# Swaps in a minibinder for a VOC family protein

The target is a VOC family protein from Actinomycetota.

Target sequence: MLDKTGGHDGKAAASGNRDRRSGSHGTVLLAIATEDPDRTAQFCVDVFEFKRVREARGIWGHGHILSDGTINLAILKFVTDAAAGVEKGVGFRGLHHIGFEVDDVDGTAARVEAAGASARSDIDDALGIPHDGPIKGEFKYEGPDGVVFDLSQPGVWQLS

Starting binder, 94 residues: MEEFLKYSTYYANFFWQSVIDEGKADTEDGKKAESLASRLFLTVDAMSKNPSEELLEKIKELLAQVYELHLKMLPKDEILKKFFKQAYEAQKKV

Backbone model:
């Protein structure tokens, strides 16, 4: 999910809890890659009563953002292999990446790299996500098992 | 070259997002904006995969067309101007 301010819905919310620094708020996102976001989203709505939060609309791709009250479920179709991550490509179907909300994205990123994980700047660049913008969100990293995850400041992901 | 392609991608993405944010996506200009931004994005992707002089020139042409439409639709968007400037400055080096 990409935009100039971290999301259409995210632009309304600045975190009001300025005392929560350097902490993690936990897992906020699970992303599924699919060829048919409409069908997959409707399945989640029909079977698990997910609510539709918003549309993901970008030139990199499109999809649906849902929530069950505990996390966002992003159901995405990518248009280029690079935006999806070249090791997966546009043909990949399944669990794509996991997102964490943290109070201090830069500080957490430093700890991620100190622990031996690598930034996936290739994905960020292909998606058009600048790291020096006013909103720090959806910055991609690769963990020790090859799982792509991202980091977002508070307010990027919302449950409703 | 890598900077030019990166900044062109940033600009294409943020231009389209700004059009959406301003509620202009479904206007005549908004449909043109989506088309031009998508073509710029995809042409940059193609250039990254298989570089060619033809693709480079197409990217330069698309960047200029996006900028013309950007100024028409969103003349006061300072963040977008910054992204364009980054792409334009990188263009001078290619």
């Amino acid at each position: 999910m990409l935009d100039k301010t971290g999301g259409h819905d995210g632009k309304a919310a600045a975190s009001g809890n300025r005392d929560r620094r350097s902490g993690s708020h936990g897992t906020v996102l699970l992303a599924i890659a699919t060829e048919d976001p409409d069908r997959t989203a409707q399945f989640c709505v029909d079977v698990f009563e997910f609510k539709r939060v918003r549309e993901a609309r970008g030139i990199w791709g499109h999809g649906h953002i849902l929530s069950d009250g505990t996390i966002n479920l992003a159901i995405l179709k990518f248009v280029t292999d690079a935006a999806a991550g070249v090791e997966k490509g546009v043909g990949f179907r399944g669990l794509h990446h996991i997102g964490f909300e943290v109070d201090d994205v830069d500080g957490t990123a430093a700890r991620v790299e100190a622990a031996g994980a690598s930034a996936r700047s290739d994905i960020d660049d292909a998606l058009g996500i600048p790291h020096d913008g006013p909103i720090k969100g959806e910055f991609k990293y690769e963990g020790p098992d090859g799982v792509v995850f991202d980091l977002s400041q508070p307010g990027v992901w919302q449950l409703s | 070259m890598e900077e030019f392609l990166k900044y062109s991608t940033y600009y294409a993405n943020f231009f389209w997002q700004s059009v959406i944010d301003e509620g202009k996506a479904d206007t005549e200009d908004g449909k043109k904006a989506e088309s031009l931004a998508s073509r710029l994005f995809l042409t940059v992707d193609a250039m990254s995969k298989n570089p060619s002089e033809e693709l480079l020139e197409k990217i330069k042409e698309l960047l200029a067309q996006v900028y013309e439409l950007h100024l028409k639709m969103l003349p006061k968007d300072e963040i977008l101007k910054k992204f364009f400037k980054q792409a334009y400055e990188a263009q001078k080096k290619v």

All structures and effects on binding here are a model's predictions, not measured results.

## L42F

If only swaps that improve predicted binding are worth keeping, does L42F qualify?

It doesn't; predicted binding drops sharply. L42, in the binder's second helix, only grazes the target's V79 and T80. With phenylalanine there, the model cannot place the binder reliably, perhaps because the broad ring does not fit. The parent, meaning the best design so far, remains the starting sequence.

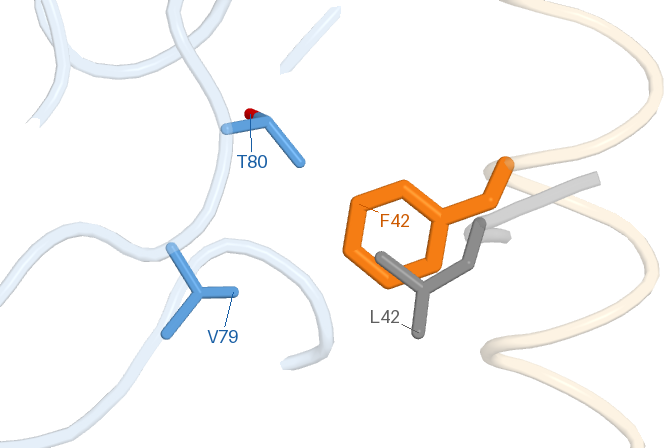
L42F near the target's V79 and T80, with the old side chain gray, the new one orange and target residues blue. The close-ups each come from a single predicted structure, whose polar contacts are dashed; a bond that most other predictions lack is treated as absent in the text.

## F83V

Does F83V make this a weaker binder in the prediction?

Yes, a much weaker one, and the swap is dropped. F83, in the binder's fourth helix, rests against the target's P130, whereas valine makes no lasting contact. The binder's N13 also loses its hydrogen bond to the backbone of target G128. Aromatic rings sit well against proline, and valine is probably too short to substitute.

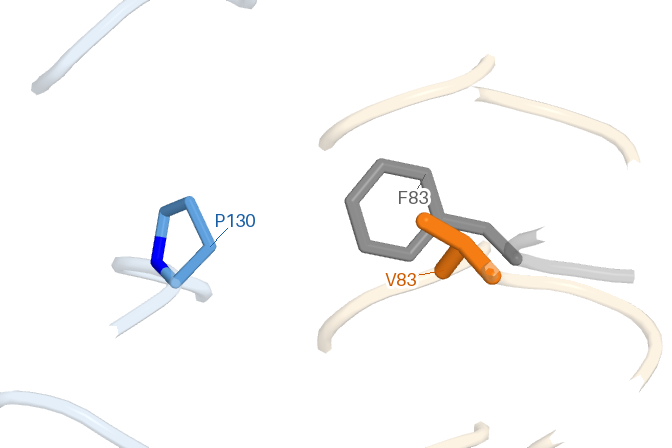
F83V with the target's P130.

## F41H

Is the F41H variant expected to hold onto the target as well as before?

No, it is expected to hold on less well, so the parent stays. F41, in the second helix, covers the target's I59, W60, V79 and T80. Histidine keeps I59 and T80 and hydrogen-bonds to the latter, but loses W60 and V79. Elsewhere, the binder's T9 and N13 settle against target A126 and G128, while its W16 leaves I59. A smaller, polar ring seems a poor trade on this mostly hydrophobic patch.

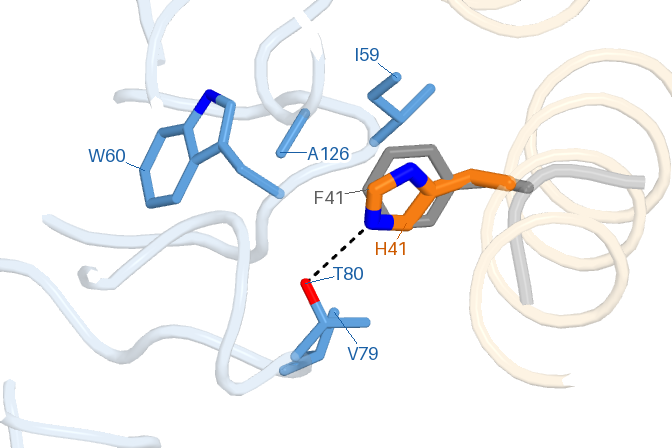
F41H with the target's I59, W60, V79, T80 and A126.

## A25W

What happens to predicted affinity when A25W is introduced?

It falls steeply, and alanine stays. A25 lies in a binder loop, just brushing the target's R57. Tryptophan can stack against arginine, but this variant yields no dependable bound arrangement. The loop may lack room for so much bulk.

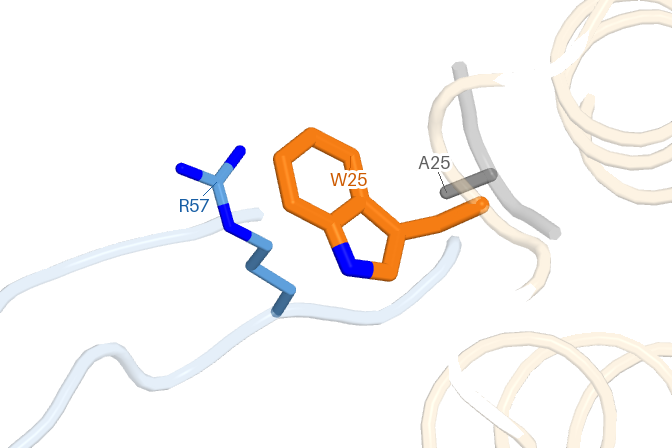
A25W near the target's R57.

## Q17K

True or false: Q17K weakens modelled binding.

True, modelled binding weakens, and the parent is unchanged. Q17, in the first helix, touches the target's L2 and hydrogen-bonds to the backbone of R57. Lysine finds no consistent partner. The binder's A37 picks up target I59, but its N13 loses both that residue and the bond to G128. A positive charge may be unwelcome near the target's K4 and R57.

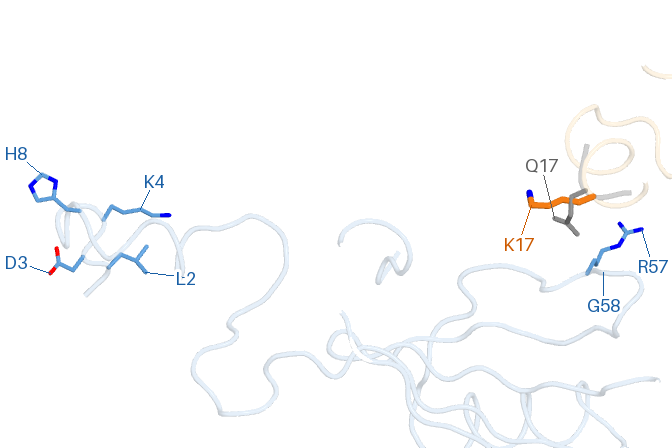
Q17K with the target's L2, D3, K4, H8, R57 and G58.

## K82W

What impact does K82W have on computed binding strength?

Computed strength decreases greatly, so the swap is discarded. K82, in the fourth helix, has no regular contact with the target, yet tryptophan there leaves the binder's placement uncertain. The contacts do not explain this result.

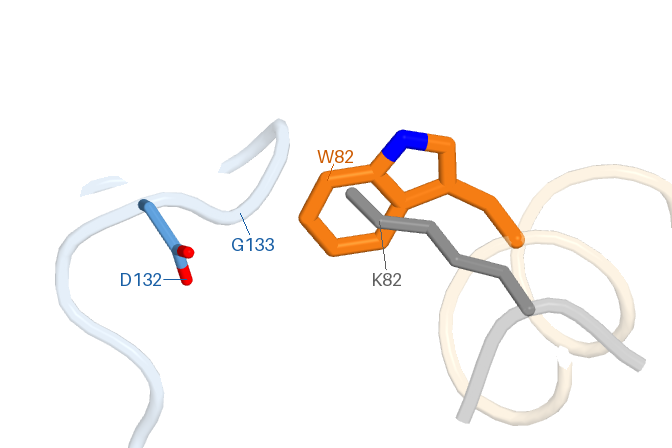
K82W with the target's D132 and G133.

## D21E

Does D21E earn a place by improving predicted binding?

It does; predicted binding goes up, and this variant becomes the parent. D21, in the first helix, only skims the target's H8. Glutamate lies against the target's K4 and forms a salt bridge with it. The charge is unchanged, so the extra methylene probably supplies the reach that aspartate lacks.

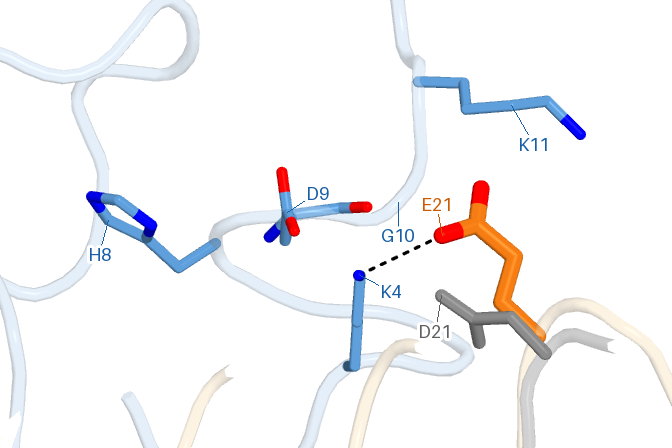
D21E with the target's K4, H8, D9, G10 and K11.

## I20Q

Might I20Q leave this a weaker binder in the model?

Not weaker; it is modelled as stronger, and I20Q joins D21E in the parent. I20, in the first helix, leans on the target's T5 and R57. Glutamine instead hydrogen-bonds to the R57 backbone. Meanwhile, the binder's Q17 gives up its own bond to that backbone, and its E21 no longer nestles against target K4. Since one hydrogen bond replaces another, the gain may reflect a longer, polar-tipped side chain suiting these polar surroundings better than isoleucine.

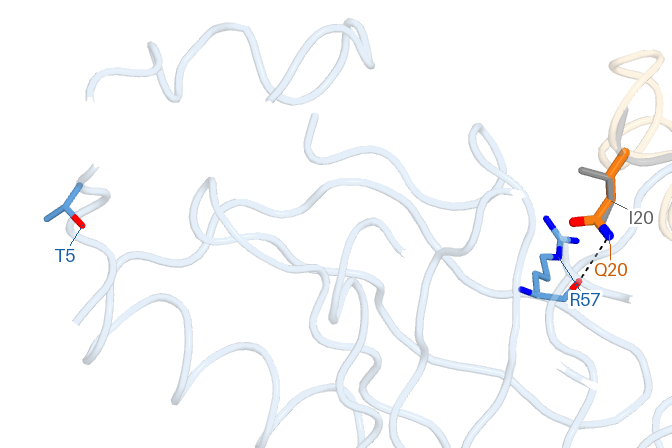
I20Q with the target's T5 and R57.

## F14M

Is the F14M variant predicted to grip the target as well as its parent does?

Yes, and even better, so F14M is carried forward too. In the parent, F14 of the first helix contacts the target's P130. Methionine keeps that contact and extends to P134. The binder's Y10 also settles against target D125, and its F83 against G133. Removing the rigid ring while staying hydrophobic may let this proline-rich target loop sit more snugly.

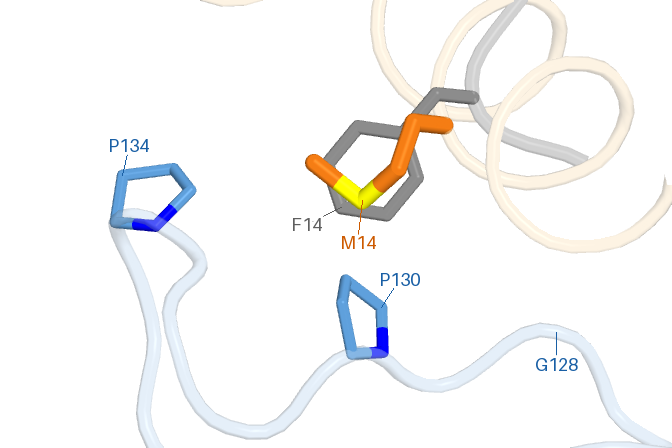
F14M with the target's G128, P130 and P134.

## N13M

How does computed affinity respond to N13M?

It plunges, and asparagine stays. N13, in the first helix, sits against the target's G128 and hydrogen-bonds to its backbone. With methionine, the model finds no convincing complex. Glycine leaves its backbone accessible to a short amide, and the longer, nonpolar methionine probably cannot fill that role.

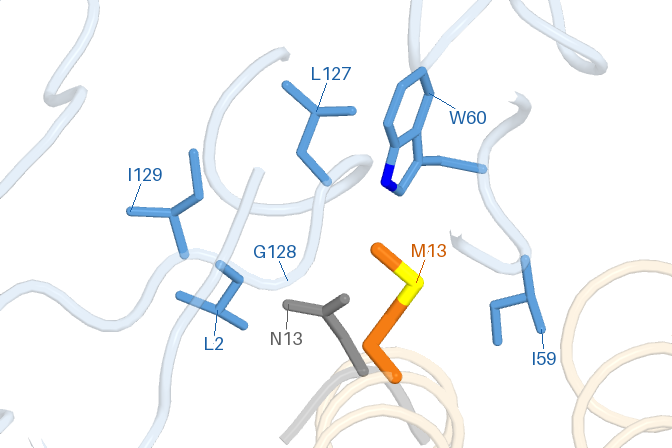
N13M with the target's L2, I59, W60, L127, G128 and I129.

## Q20Y

True or false: Q20Y makes for a weaker predicted binder.

False; predicted binding barely shifts, and the parent keeps Q20. Tyrosine trades glutamine's hydrogen bond to the target's R57 backbone for side-chain contact with that residue, while the binder's F41 gains target V79. That bond is therefore replaceable. Both residues have polar tips and reach further than isoleucine, which may be what this position favors.

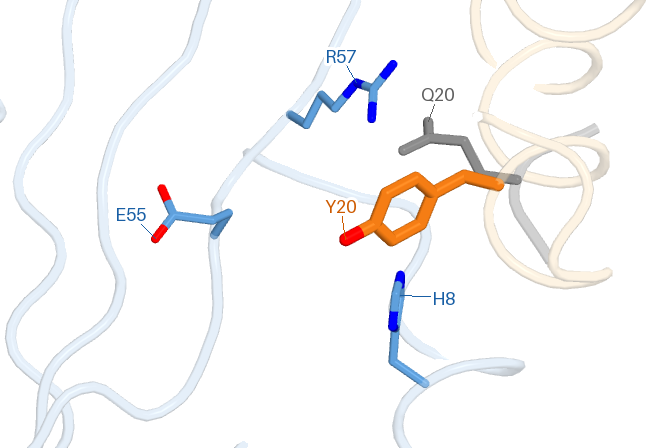
Q20Y with the target's H8, E55 and R57.

## M14V

What is the impact of M14V on modelled binding strength?

Modelled strength is essentially unaffected, so M14 remains. Valine keeps the contact with the target's P130 but loses P134. This suggests that reaching P134 is not the main benefit of F14M. Having a hydrophobic side chain less bulky than phenylalanine may matter more.

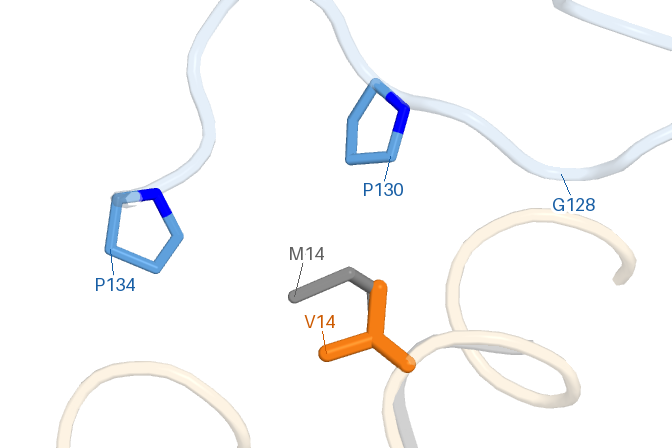
M14V with the target's G128, P130 and P134.

## L42I

Does L42I qualify as an improvement in predicted binding?

It doesn't; predicted binding is flat, and leucine stays. Where L42 only grazes the target's V79 and T80, isoleucine makes firmer contact with V79, as does the binder's neighboring F41. Given the earlier result with phenylalanine, the position seems to tolerate a change of shape at the same size more readily than a larger ring.

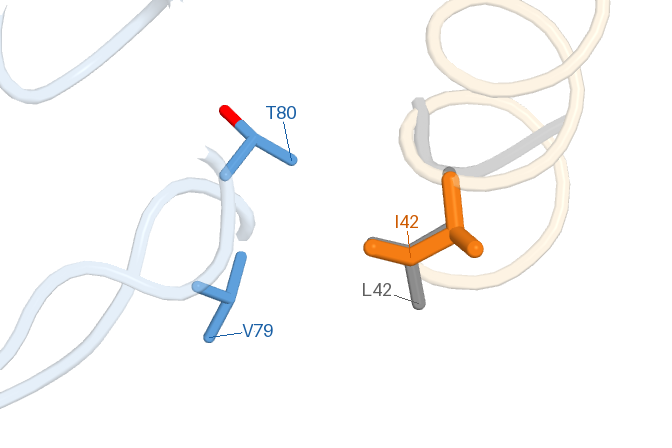
L42I with the target's V79 and T80.

## S38K

Would S38K be expected to make this a weaker binder?

Not weaker, just about equivalent in the prediction, so the parent stands. S38, in the second helix, hardly reaches the target's I59, while lysine lies against it, presumably using its hydrocarbon stem. The binder's N13 gains target I59 and its F41 gains T80, but its F83 loses G133. These shifts bring no net benefit.

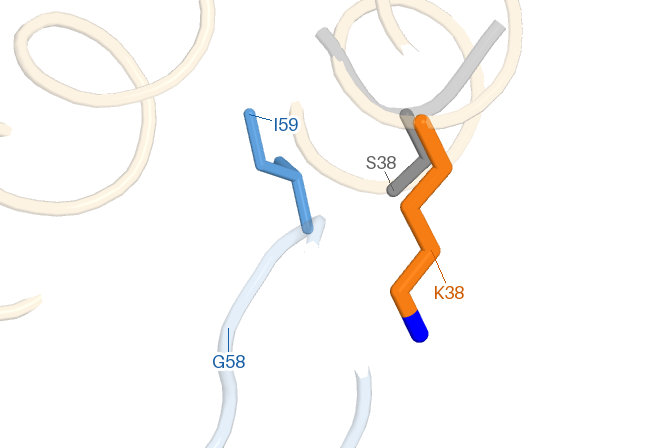
S38K with the target's G58 and I59.

## W16F

In the model, does the W16F variant hold on as well as before?

Yes, about as well, and the parent keeps W16. This first-helix tryptophan lies across the target's R57, G58 and I59 and hydrogen-bonds to the R57 backbone. Phenylalanine cannot make that bond but covers the same stretch, and the binder's F41 gains target V79. The flat aromatic surface appears more important than the bond.

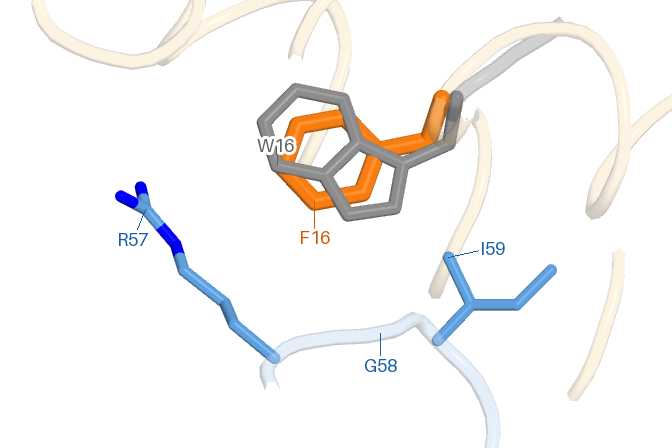
W16F with the target's R57, G58 and I59.

## T9H

What happens to predicted affinity with T9H?

It falls a long way, and the swap is set aside. T9, in the first helix, lightly touches the target from D125 to G128. With histidine, the model has no trustworthy position for the binder. The ring may crowd a close approach that small threonine allows.

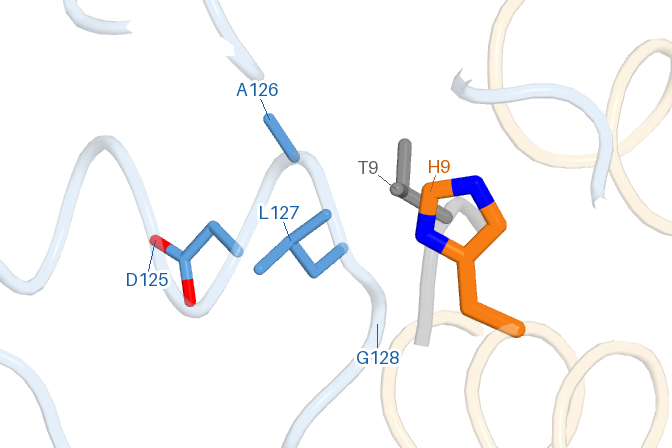
T9H with the target's D125, A126, L127 and G128.

## W16M

True or false: W16M weakens computed binding.

True, computed binding becomes far weaker, so W16 stays. Methionine still touches the target's G58 and I59 but loses both the hydrogen bond and the side-chain contact with R57. New contacts from the binder's N13 to target I59, and from its F41 to V79 and T80, do not compensate. Phenylalanine also lacks the bond yet performs like the parent, so the likely loss is an aromatic face against R57.

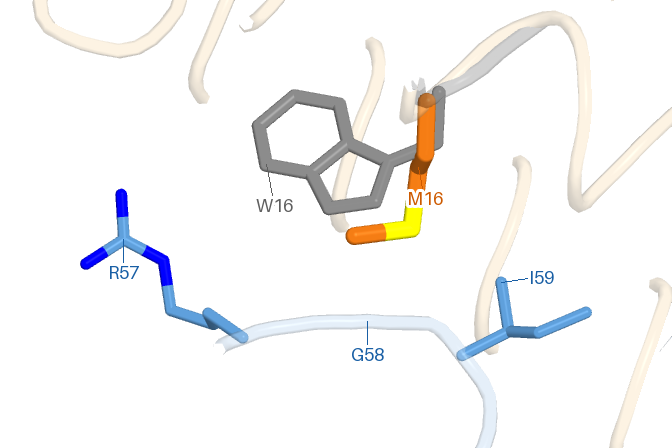
W16M with the target's R57, G58 and I59.

## The best design overall

The best design carries F14M/I20Q/D21E. It is predicted to bind far better than the starting sequence, with a confidently modelled interface.

Final sequence: MEEFLKYSTYYANMFWQSVQEEGKADTEDGKKAESLASRLFLTVDAMSKNPSEELLEKIKELLAQVYELHLKMLPKDEILKKFFKQAYEAQKKV

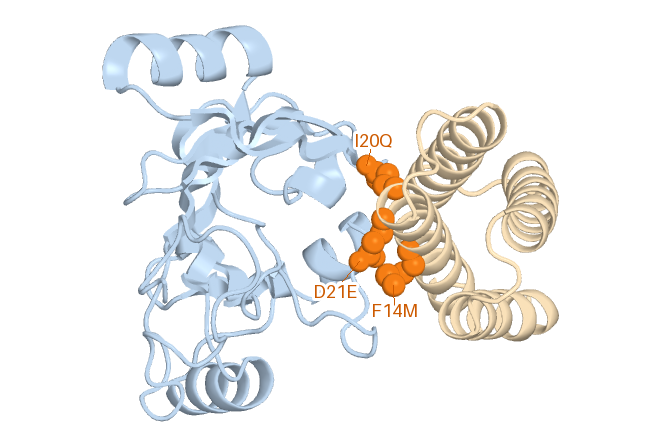
The whole final complex, with the target pale blue, the binder pale orange and side chains that differ from the start as orange spheres.

## What do the predictions favor against this target?

Along the target's D125 to P134, they favor a short amide at binder position 13 for the G128 backbone and a large hydrophobic ring at 83 for P130. At 14, methionine or valine serves. The binder's Y10 hydrogen-bonds to D125 and covers G128 to P130, while its K6 touches D125 and its I79 touches P134, though these positions are untested.

Around the target's R57 to W60, they favor an aromatic residue at binder position 16, glutamine or tyrosine at 20, and phenylalanine over histidine at 41. The binder's D26 and E34 form salt bridges with R57, and its D45 touches target T80, all likewise untested. Glutamate is preferred to aspartate at 21, although its salt bridge to target K4 is not among the final design's contacts.

The predictions disfavor bulky rings at binder positions 9, 25, 42 and 82, even though the original residues there touch the target little or not at all. They also disfavor lysine at 17, methionine at 13 or 16, and valine at 83. Extra contact alone, as at 38 or 42, does not ensure stronger predicted binding.